The binder covers a largely helical surface of a TetR-like C-terminal domain-containing protein from Nocardia flavorosea, where nonpolar side chains lie among charged ones. The structures here are computed, and each mutation's effect on binding is inferred from a prediction rather than measured.

Target sequence: MAVDAIAELVSEIRIPDTGDFGDDLYELLREAVHLYSDSRPARLIPEIVSEMARHEELAVSFRDGWLRQRRSALTQVLTRARERGELRNDLDTEVCLDLIGGVIYYRFLITGGVLDDQFAKRASQALLGGLASPALQMTAESDGVASRLGEAQQ

Starting binder, a 75-residue minibinder with three helices: MSDAEAKAFRRFLAYLYVIAKRIVERAEKGGDEDPDLVEIARESLEFLEPLLEDEEFREFLEEVEEQFDADDASQ

Co-folded model of the target and the binder:
Amino acid sequence: MAVDAIAELVSEIRIPDTGDFGDDLYELLREAVHLYSDSRPARLIPEIVSEMARHEELAVSFRDGWLRQRRSALTQVLTRARERGELRNDLDTEVCLDLIGGVIYYRFLITGGVLDDQFAKRASQALLGGLASPALQMTAESDGVASRLGEAQQ
Amino acid sequence: MSDAEAKAFRRFLAYLYVIAKRIVERAEKGGDEDPDLVEIARESLEFLEPLLEDEEFREFLEEVEEQFDADDASQ
């Protein structure tokens, strides 16, 4: 009981369900940003990553314990968005999970850039542009960007 | 969460504990550790301390410590 509660607290991600994929994606990225910038145990993740090459069981436990829980939350959001018709029907789910997680980890582990709400918003908007259904993409293209590009290129 | 997922997560927490413990130990022995990282490691050990009451967690800790000790000895 106490052990399970502590484990859940360390790994807890709120799973947003607003009815809109864009909003849910933003909320997930915002939560991840705060986890890695504010959470005390998560700030040890870079140390864990540095040890993974020497300790295969650590790498497995990170993927199957820590990472799997975070990817499960993403999968639930993706599943709901797919059921609502908000996702492209040609997406590889694993690649989607890698893209969403990757923008956080690359900044957190590699570039050292600022992890804040503005990053979460800009990253979610960029990701939405690649993941949104054709109807949503065609609407954005016809509002003005496609018209200007069409004239310039023709 | 499945039993396998819960076990993997407990093992991950055992690694987190041992890595934090080693950071603190290196700093206490005069190592050149980042003071902020040492503080985080100490707080992480305190946060994880209730897990020491769990027999399965203690078993994972022994296994993890043996791995790190074996690596040190092979250096």
């Amino acid at each position: 009981m106490a052990v399970d509660a502590i484990a859940e607290l360390v790994s807890e991600i709120r799973i947003p369900d607003t009815g809109d994929f864009g909003d849910d994606l933003y909320e997930l990225l915002r939560e991840a940003v705060h986890l890695y910038s504010d959470s005390r145990p998560a700030r040890l993740i870079p140390e864990i990553v540095s040890e993974m090459a020497r300790h295969e069981e650590l790498a497995v436990s990170f993927r199957d314990g820590w990472l799997r829980q975070r990817r499960s939350a993403l999968t639930q959001v993706l599943t709901r968005a797919r059921e609502r018709g908000e996702l492209r029907n040609d997406l590889d789910t694993e690649v989607c999970l890698d893209l969403i997680g990757g923008v956080i980890y690359y900044r957190f582990l590699i570039t050292g850039g600022v992890l804040d709400d503005q990053f979460a918003k800009r990253a979610s908007q960029a990701l939405l542009g690649g993941l949104a259904s054709p109807a949503l993409q065609m609407t954005a293209e016809s509002d003005g960007v496609a018209s200007r590009l069409g004239e310039a290129q023709q | 969460m499945s039993d396998a997922e819960a076990k993997a997560f407990r093992r991950f927490l055992a690694y987190l504990y041992v890595i934090a413990k080693r950071i603190v130990e290196r700093a206490e022995k005069g190592g050149d550790e980042d003071p902020d990282l040492v503080e985080i490691a100490r707080e992480s050990l305190e946060f994880l301390e209730p897990l020491l009451e769990d027999e399965e967690f203690r078993e994972f800790l022994e296994e993890v410590e043996e791995q790190f000790d074996a690596d040190d000895a092979s250096q």

Each step mutates the incumbent, the best design so far, and is compared with it. Residues belong to the binder unless assigned to the target.

## Step 1: positions 15 and 19

Problem: Would tryptophan in place of Tyr15, with valine in place of Ile19, be a predicted gain or loss for binding?

Solution: Neither, so the incumbent stays. On helix 1, the larger ring keeps target Glu57 and Leu58 and adds His55, while the shorter valine keeps target Ile48 but loses Glu51. These changes may offset each other.

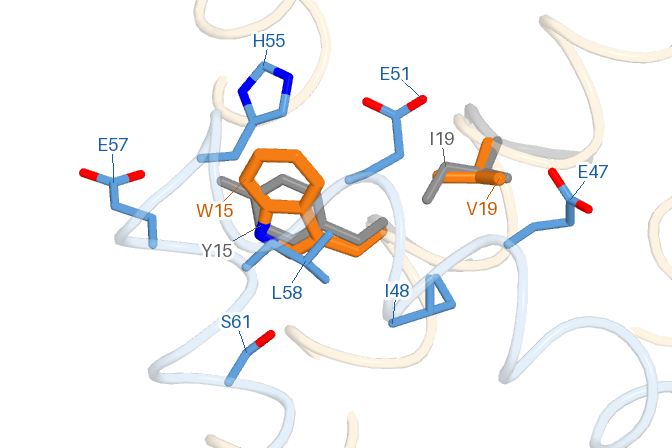
Trp15 and Val19 near target Ile48, Glu51, His55, Glu57 and Leu58, with old side chains gray, new ones orange and target residues blue. Each close-up shows one of several predicted models, with close polar atoms joined by dashes; the description keeps to bonds found in a majority of the models.

## Step 2: positions 13 and 68

Problem: With alanine in place of Leu13 and valine in place of Phe68, is the binder a weaker or stronger partner?

Solution: Much weaker, the prediction suggests. Valine loses the ring's packing against target His55, and neighboring Gln67 loses its hydrogen bond to target Glu57. Leu13 only grazes the target but may support the fold, so either mutation could be responsible.

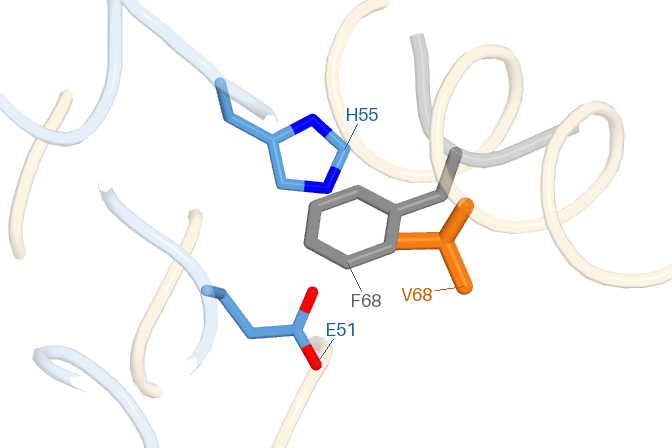
Valine in place of Phe68, with target Glu51 and His55.

## Step 3: position 20

Problem: Would the variant with serine in place of Ala20 bind the target better or worse than the incumbent?

Solution: Neither; it is predicted to be about the same. Both small side chains just brush target Leu44, and contacts shift elsewhere to no net benefit.

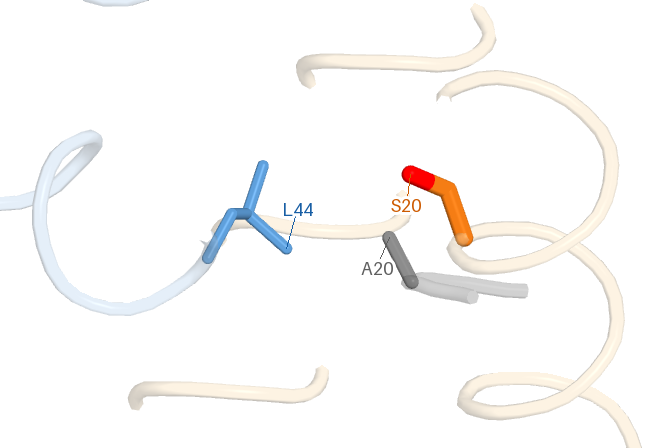
Serine in place of Ala20, with target Leu44.

## Step 4: position 16

Problem: What is tyrosine in place of Leu16 likely to do to binding?

Solution: Enhance it, by prediction, and this variant becomes the incumbent. Tyrosine keeps leucine's packing against target Pro41, Leu44 and Ile48 and adds a hydrogen bond to the Pro41 backbone. A large ring with a polar tip seems to suit this nonpolar patch with its accessible backbone.

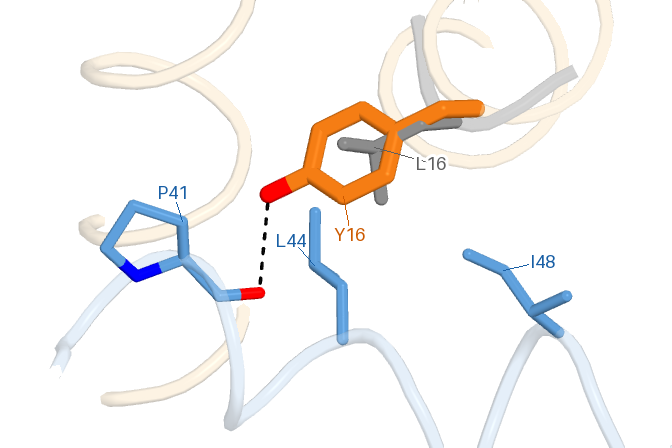
Tyrosine in place of Leu16, with target Pro41, Leu44 and Ile48.

## Step 5: positions 20 and 37

Problem: With proline in place of Ala20 and aspartate in place of Leu37, does predicted binding go down?

Solution: Yes, sharply. Proline packs against target Leu44 but tends to distort helices. Aspartate, on helix 2, loses leucine's contacts with target Leu44 and Glu47, and may be repelled by the latter. Either mutation could explain the fall.

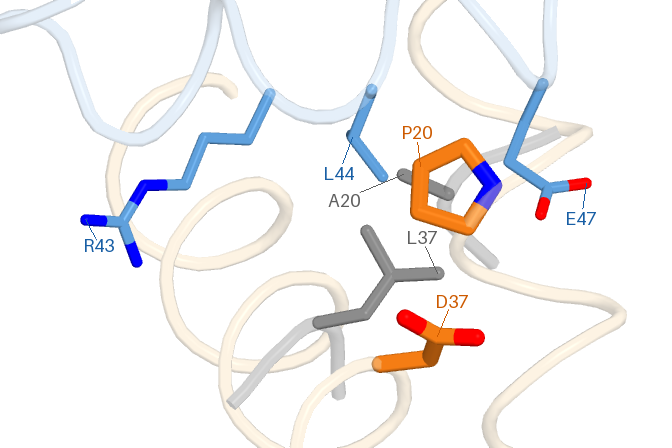
Pro20 and Asp37, with target Arg43, Leu44 and Glu47.

## Step 6: position 10

Problem: Would valine in place of Arg10 be a gain or a loss?

Solution: Neither one, as modelled. Neither side chain makes lasting contact with the target, which probably explains the tolerance.

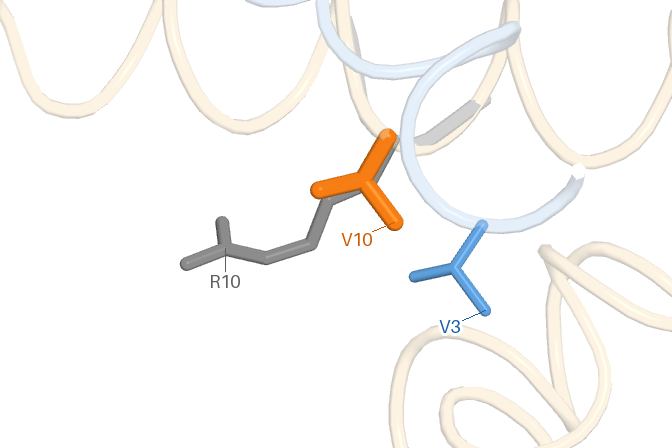
Valine in place of Arg10, with target Val3.

## Step 7: position 20

Problem: Does lysine in place of Ala20 make a weaker or stronger partner?

Solution: Far weaker, it appears from the prediction. The binder can no longer be placed reliably on the target, so its contacts cannot be read. A long, charged chain may not fit where alanine and serine sit beside target Leu44.

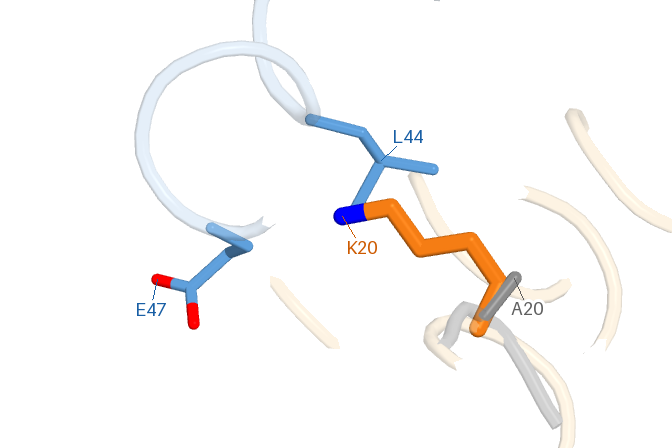
Lysine in place of Ala20, overlaid on the incumbent's pose, with target Leu44 and Glu47.

## Step 8: positions 16 and 54

Problem: Would the variant with isoleucine in place of both Tyr16 and Asp54 bind better or worse than the incumbent?

Solution: Far worse, by prediction. Ile16 keeps only target Ile48, giving up Pro41, Leu44 and the backbone hydrogen bond. In a loop, Ile54 loses merely a glancing contact with target Val3. Position 16 is the likelier cause, though it is not isolated here.

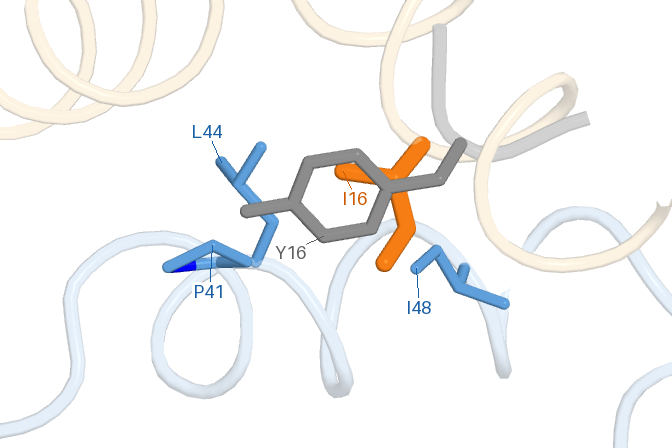
Isoleucine in place of Tyr16, with target Pro41, Leu44 and Ile48.

## Step 9: positions 37 and 40

Problem: What are threonine in place of Leu37 and methionine in place of Ile40 likely to do?

Solution: Diminish predicted binding. The smaller threonine keeps target Glu47 but loses Leu44, while methionine trades target Arg40 for Leu44 and keeps Arg43. Asp36 also loses its salt bridge to target Arg43. The two mutations' effects cannot be separated.

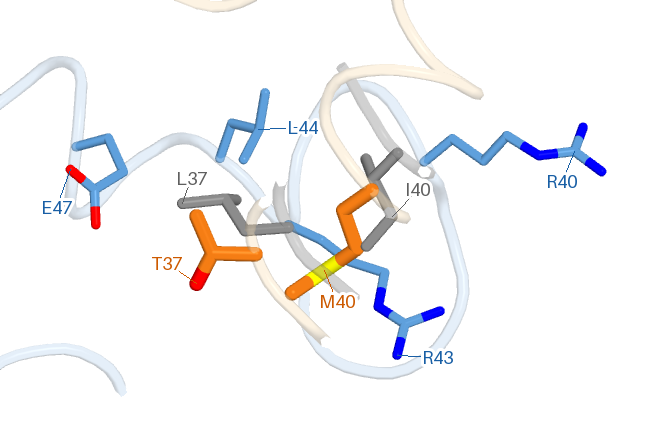
Thr37 and Met40, with target Arg40, Arg43, Leu44 and Glu47.

## Step 10: position 39

Problem: With arginine in place of Glu39, does binding go down?

Solution: Yes, it is predicted to fall. Glutamate lightly touches target Arg40, whereas arginine makes no stable contact, and Ile40 loses that same target residue. Repulsion between positive charges is a plausible cause.

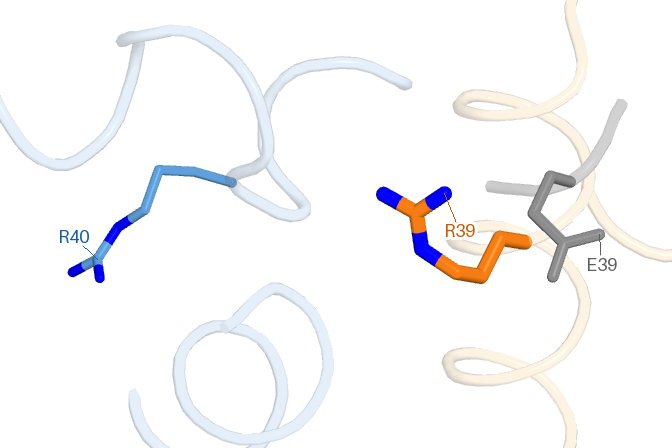
Arginine in place of Glu39, with target Arg40.

## Step 11: positions 10 and 67

Problem: Would tyrosine in place of Arg10, with serine in place of Gln67, be a gain or a loss?

Solution: Neither, in the prediction. Position 10 still has no lasting target contact. On helix 3, serine swaps glutamine's hydrogen bond to target Glu57 for one to His55, apparently an even trade.

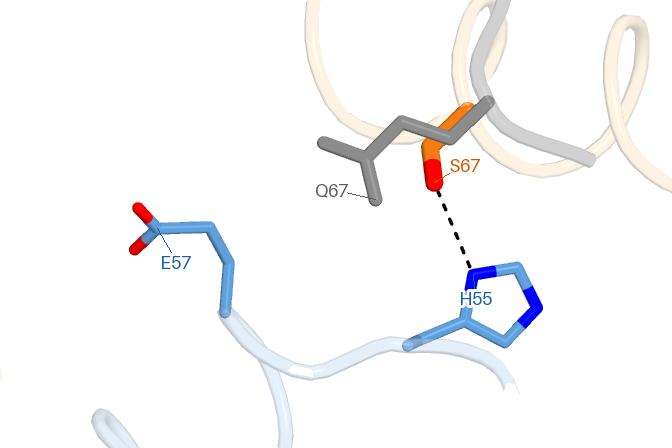
Serine in place of Gln67, with target His55 and Glu57.

## Step 12: positions 44 and 67

Problem: With glutamine in place of Ser44 and aspartate in place of Gln67, is the binder a weaker or stronger partner?

Solution: Stronger, the prediction suggests, and both mutations join the incumbent. Serine only skims target Leu44, whereas the longer glutamine packs against it and Pro41. Aspartate leaves target Glu57 and both hydrogen-bonds to and packs against His55. Either or both may supply the gain.

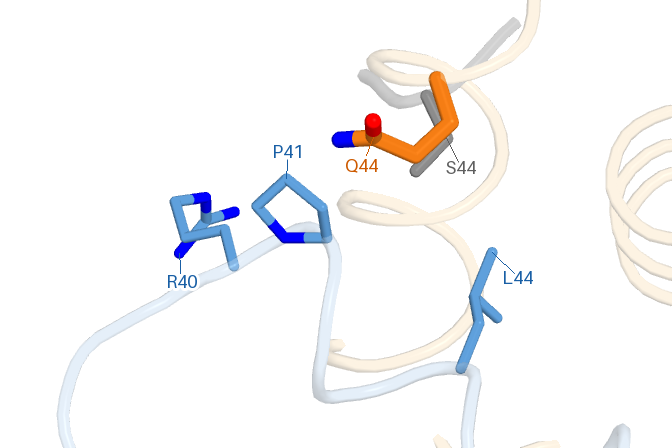
Glutamine in place of Ser44, with target Arg40, Pro41 and Leu44.

## Step 13: positions 6 and 47

Problem: Would the variant with arginine in place of Ala6 and isoleucine in place of Phe47 bind better or worse than the incumbent?

Solution: About the same, as computed. Position 6 has no stable target contact either way. Isoleucine loses the ring's faint contacts with target Ala2, Ala5, Ile6 and Leu9, which seem to contribute little.

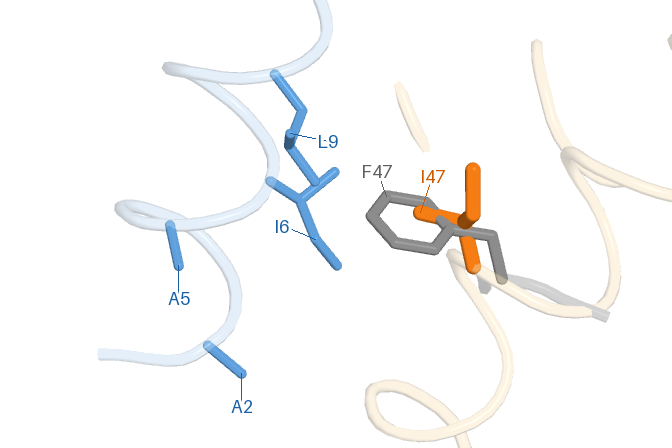
Isoleucine in place of Phe47, with target Ala2, Ala5, Ile6 and Leu9.

## Step 14: positions 20 and 51

Problem: What are lysine in place of Ala20 and isoleucine in place of Leu51 likely to do?

Solution: Greatly diminish predicted binding, leaving no trustworthy placement on the target. Lys20 alone does this in step 7, so we learn little about replacing Leu51, which rests against target Val3 in the incumbent.

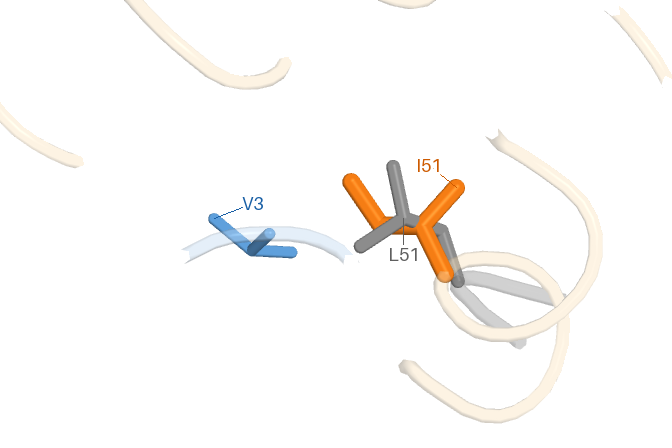
Isoleucine in place of Leu51, overlaid on the incumbent's pose, with target Val3.

## Step 15: position 36

Problem: With glutamate in place of Asp36, does binding go down?

Solution: No, the prediction stays level. The longer acid turns a marginal contact with target Arg43 into a salt bridge, but such pairs often add little when water competes for the charges.

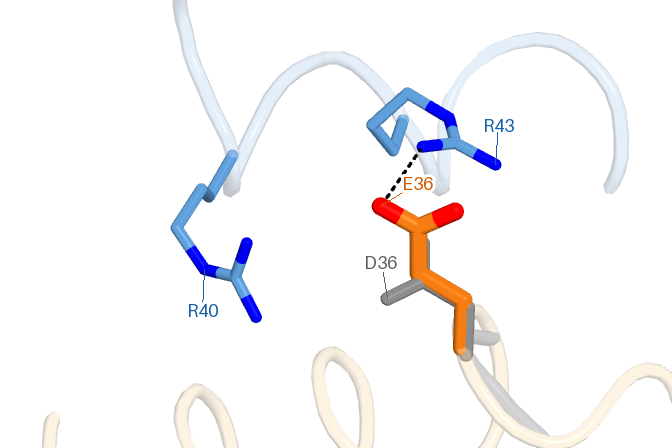
Glutamate in place of Asp36, with target Arg40 and Arg43.

## Step 16: positions 37 and 44

Problem: Would methionine in place of Leu37, with glutamate in place of Gln44, be a gain or a loss?

Solution: A predicted loss. Glutamate keeps target Pro41 and Leu44 and adds a salt bridge to Arg43. Methionine keeps target Glu47 but loses Leu44, a contact that aspartate and threonine also lose here, which casts suspicion on position 37.

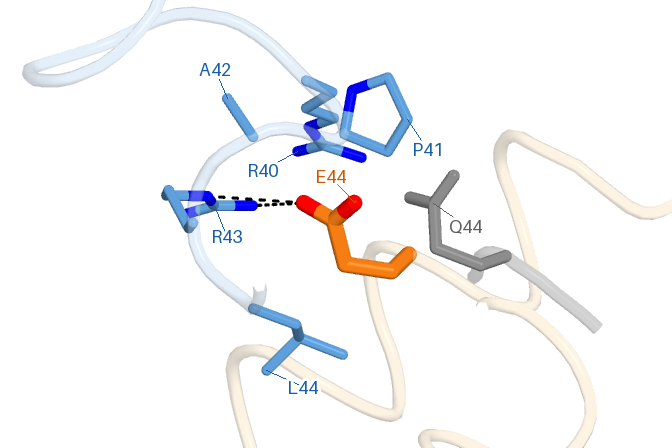
Glutamate in place of Gln44, with target Pro41, Arg43 and Leu44.

## Step 17: position 12

Problem: Does glutamate in place of Phe12 make a weaker or stronger partner?

Solution: Weaker, the model suggests. The helix 1 ring packs among target Ile48, Ser61, Phe62 and Trp66. Glutamate keeps Ser61 and Phe62 and hydrogen-bonds to the Trp66 backbone, but loses packing against Ile48 and Trp66. Charge probably suits this nonpolar site poorly.

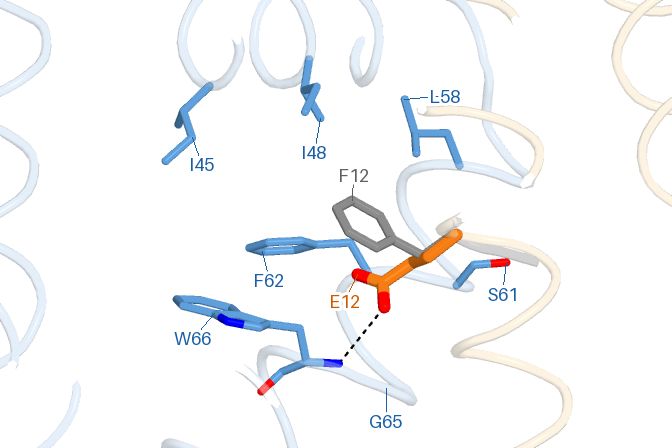
Glutamate in place of Phe12, with target Ile48, Ser61, Phe62 and Trp66.

## Step 18: position 44

Problem: Would the variant with only glutamate in place of Gln44 bind better or worse than the incumbent?

Solution: Neither; predicted binding is about the same. Both side chains pack against target Pro41 and Leu44, and the level result points to Met37 as the trouble in step 16. Tyr16 loses its hydrogen bond to target Pro41 without evident cost, so that bond may not be essential.

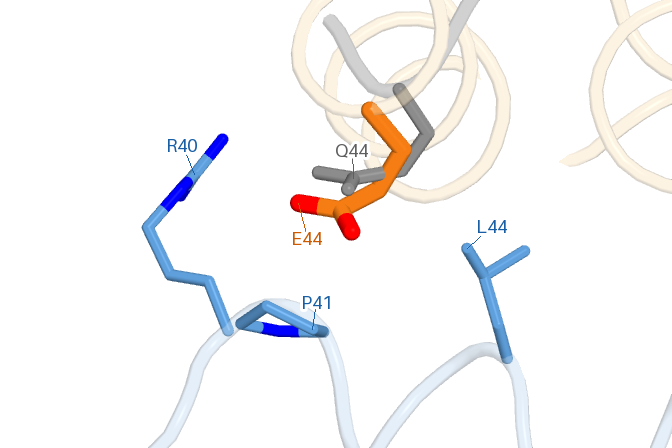
Glutamate in place of Gln44, with target Arg40, Pro41 and Leu44.

## Step 19: position 9

Problem: What is threonine in place of Phe9 likely to do to binding?

Solution: Likely nothing, by prediction. Threonine touches target Val10 instead of Gly65 and Trp66, and Glu5 loses its salt bridge to target Arg68. The contacts do not explain why this costs so little.

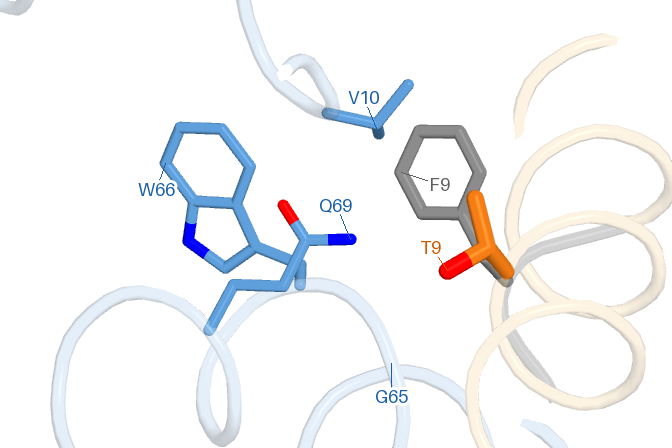
Threonine in place of Phe9, with target Val10, Gly65 and Trp66.

## What this target wants

The best design overall comes from step 12 and carries Tyr16, Gln44 and Asp67. It is predicted to bind far better than the start, with a confidently modelled interface.

Final sequence: MSDAEAKAFRRFLAYYYVIAKRIVERAEKGGDEDPDLVEIAREQLEFLEPLLEDEEFREFLEEVEEDFDADDASQ

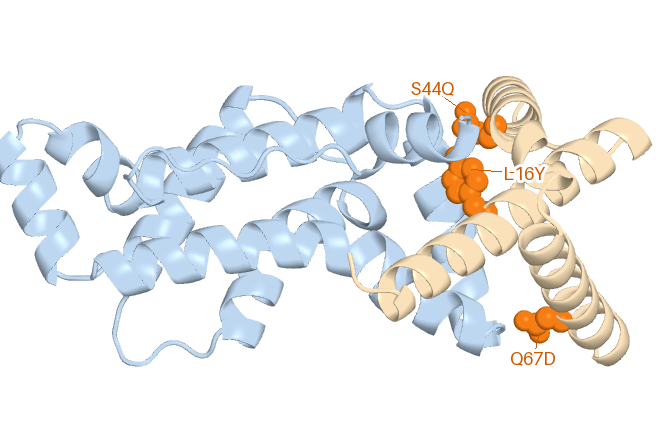
The final complex, target pale blue and binder pale orange, with side chains that differ from the start as orange spheres.

The predictions favor aromatic side chains at the center: Phe12 against target Ile48, Phe62 and Trp66, and Tyr16 beside target Pro41, Leu44 and Ile48. On helix 2, they favor leucine at 37 and glutamine or glutamate at 44, both positions reaching target Leu44. Around target His55, they support Asp67 and keeping Phe68, though neither is tested alone.

They also favor a small residue at 20, and an acid over a base at 39 near target Arg40, while positions 6, 9, 10 and 47 tolerate the substitutions tried. The predictions argue against a long charged chain at 20, an acid at 12 and giving up nonpolar packing at the center, and an extra salt bridge offers no assurance of a gain.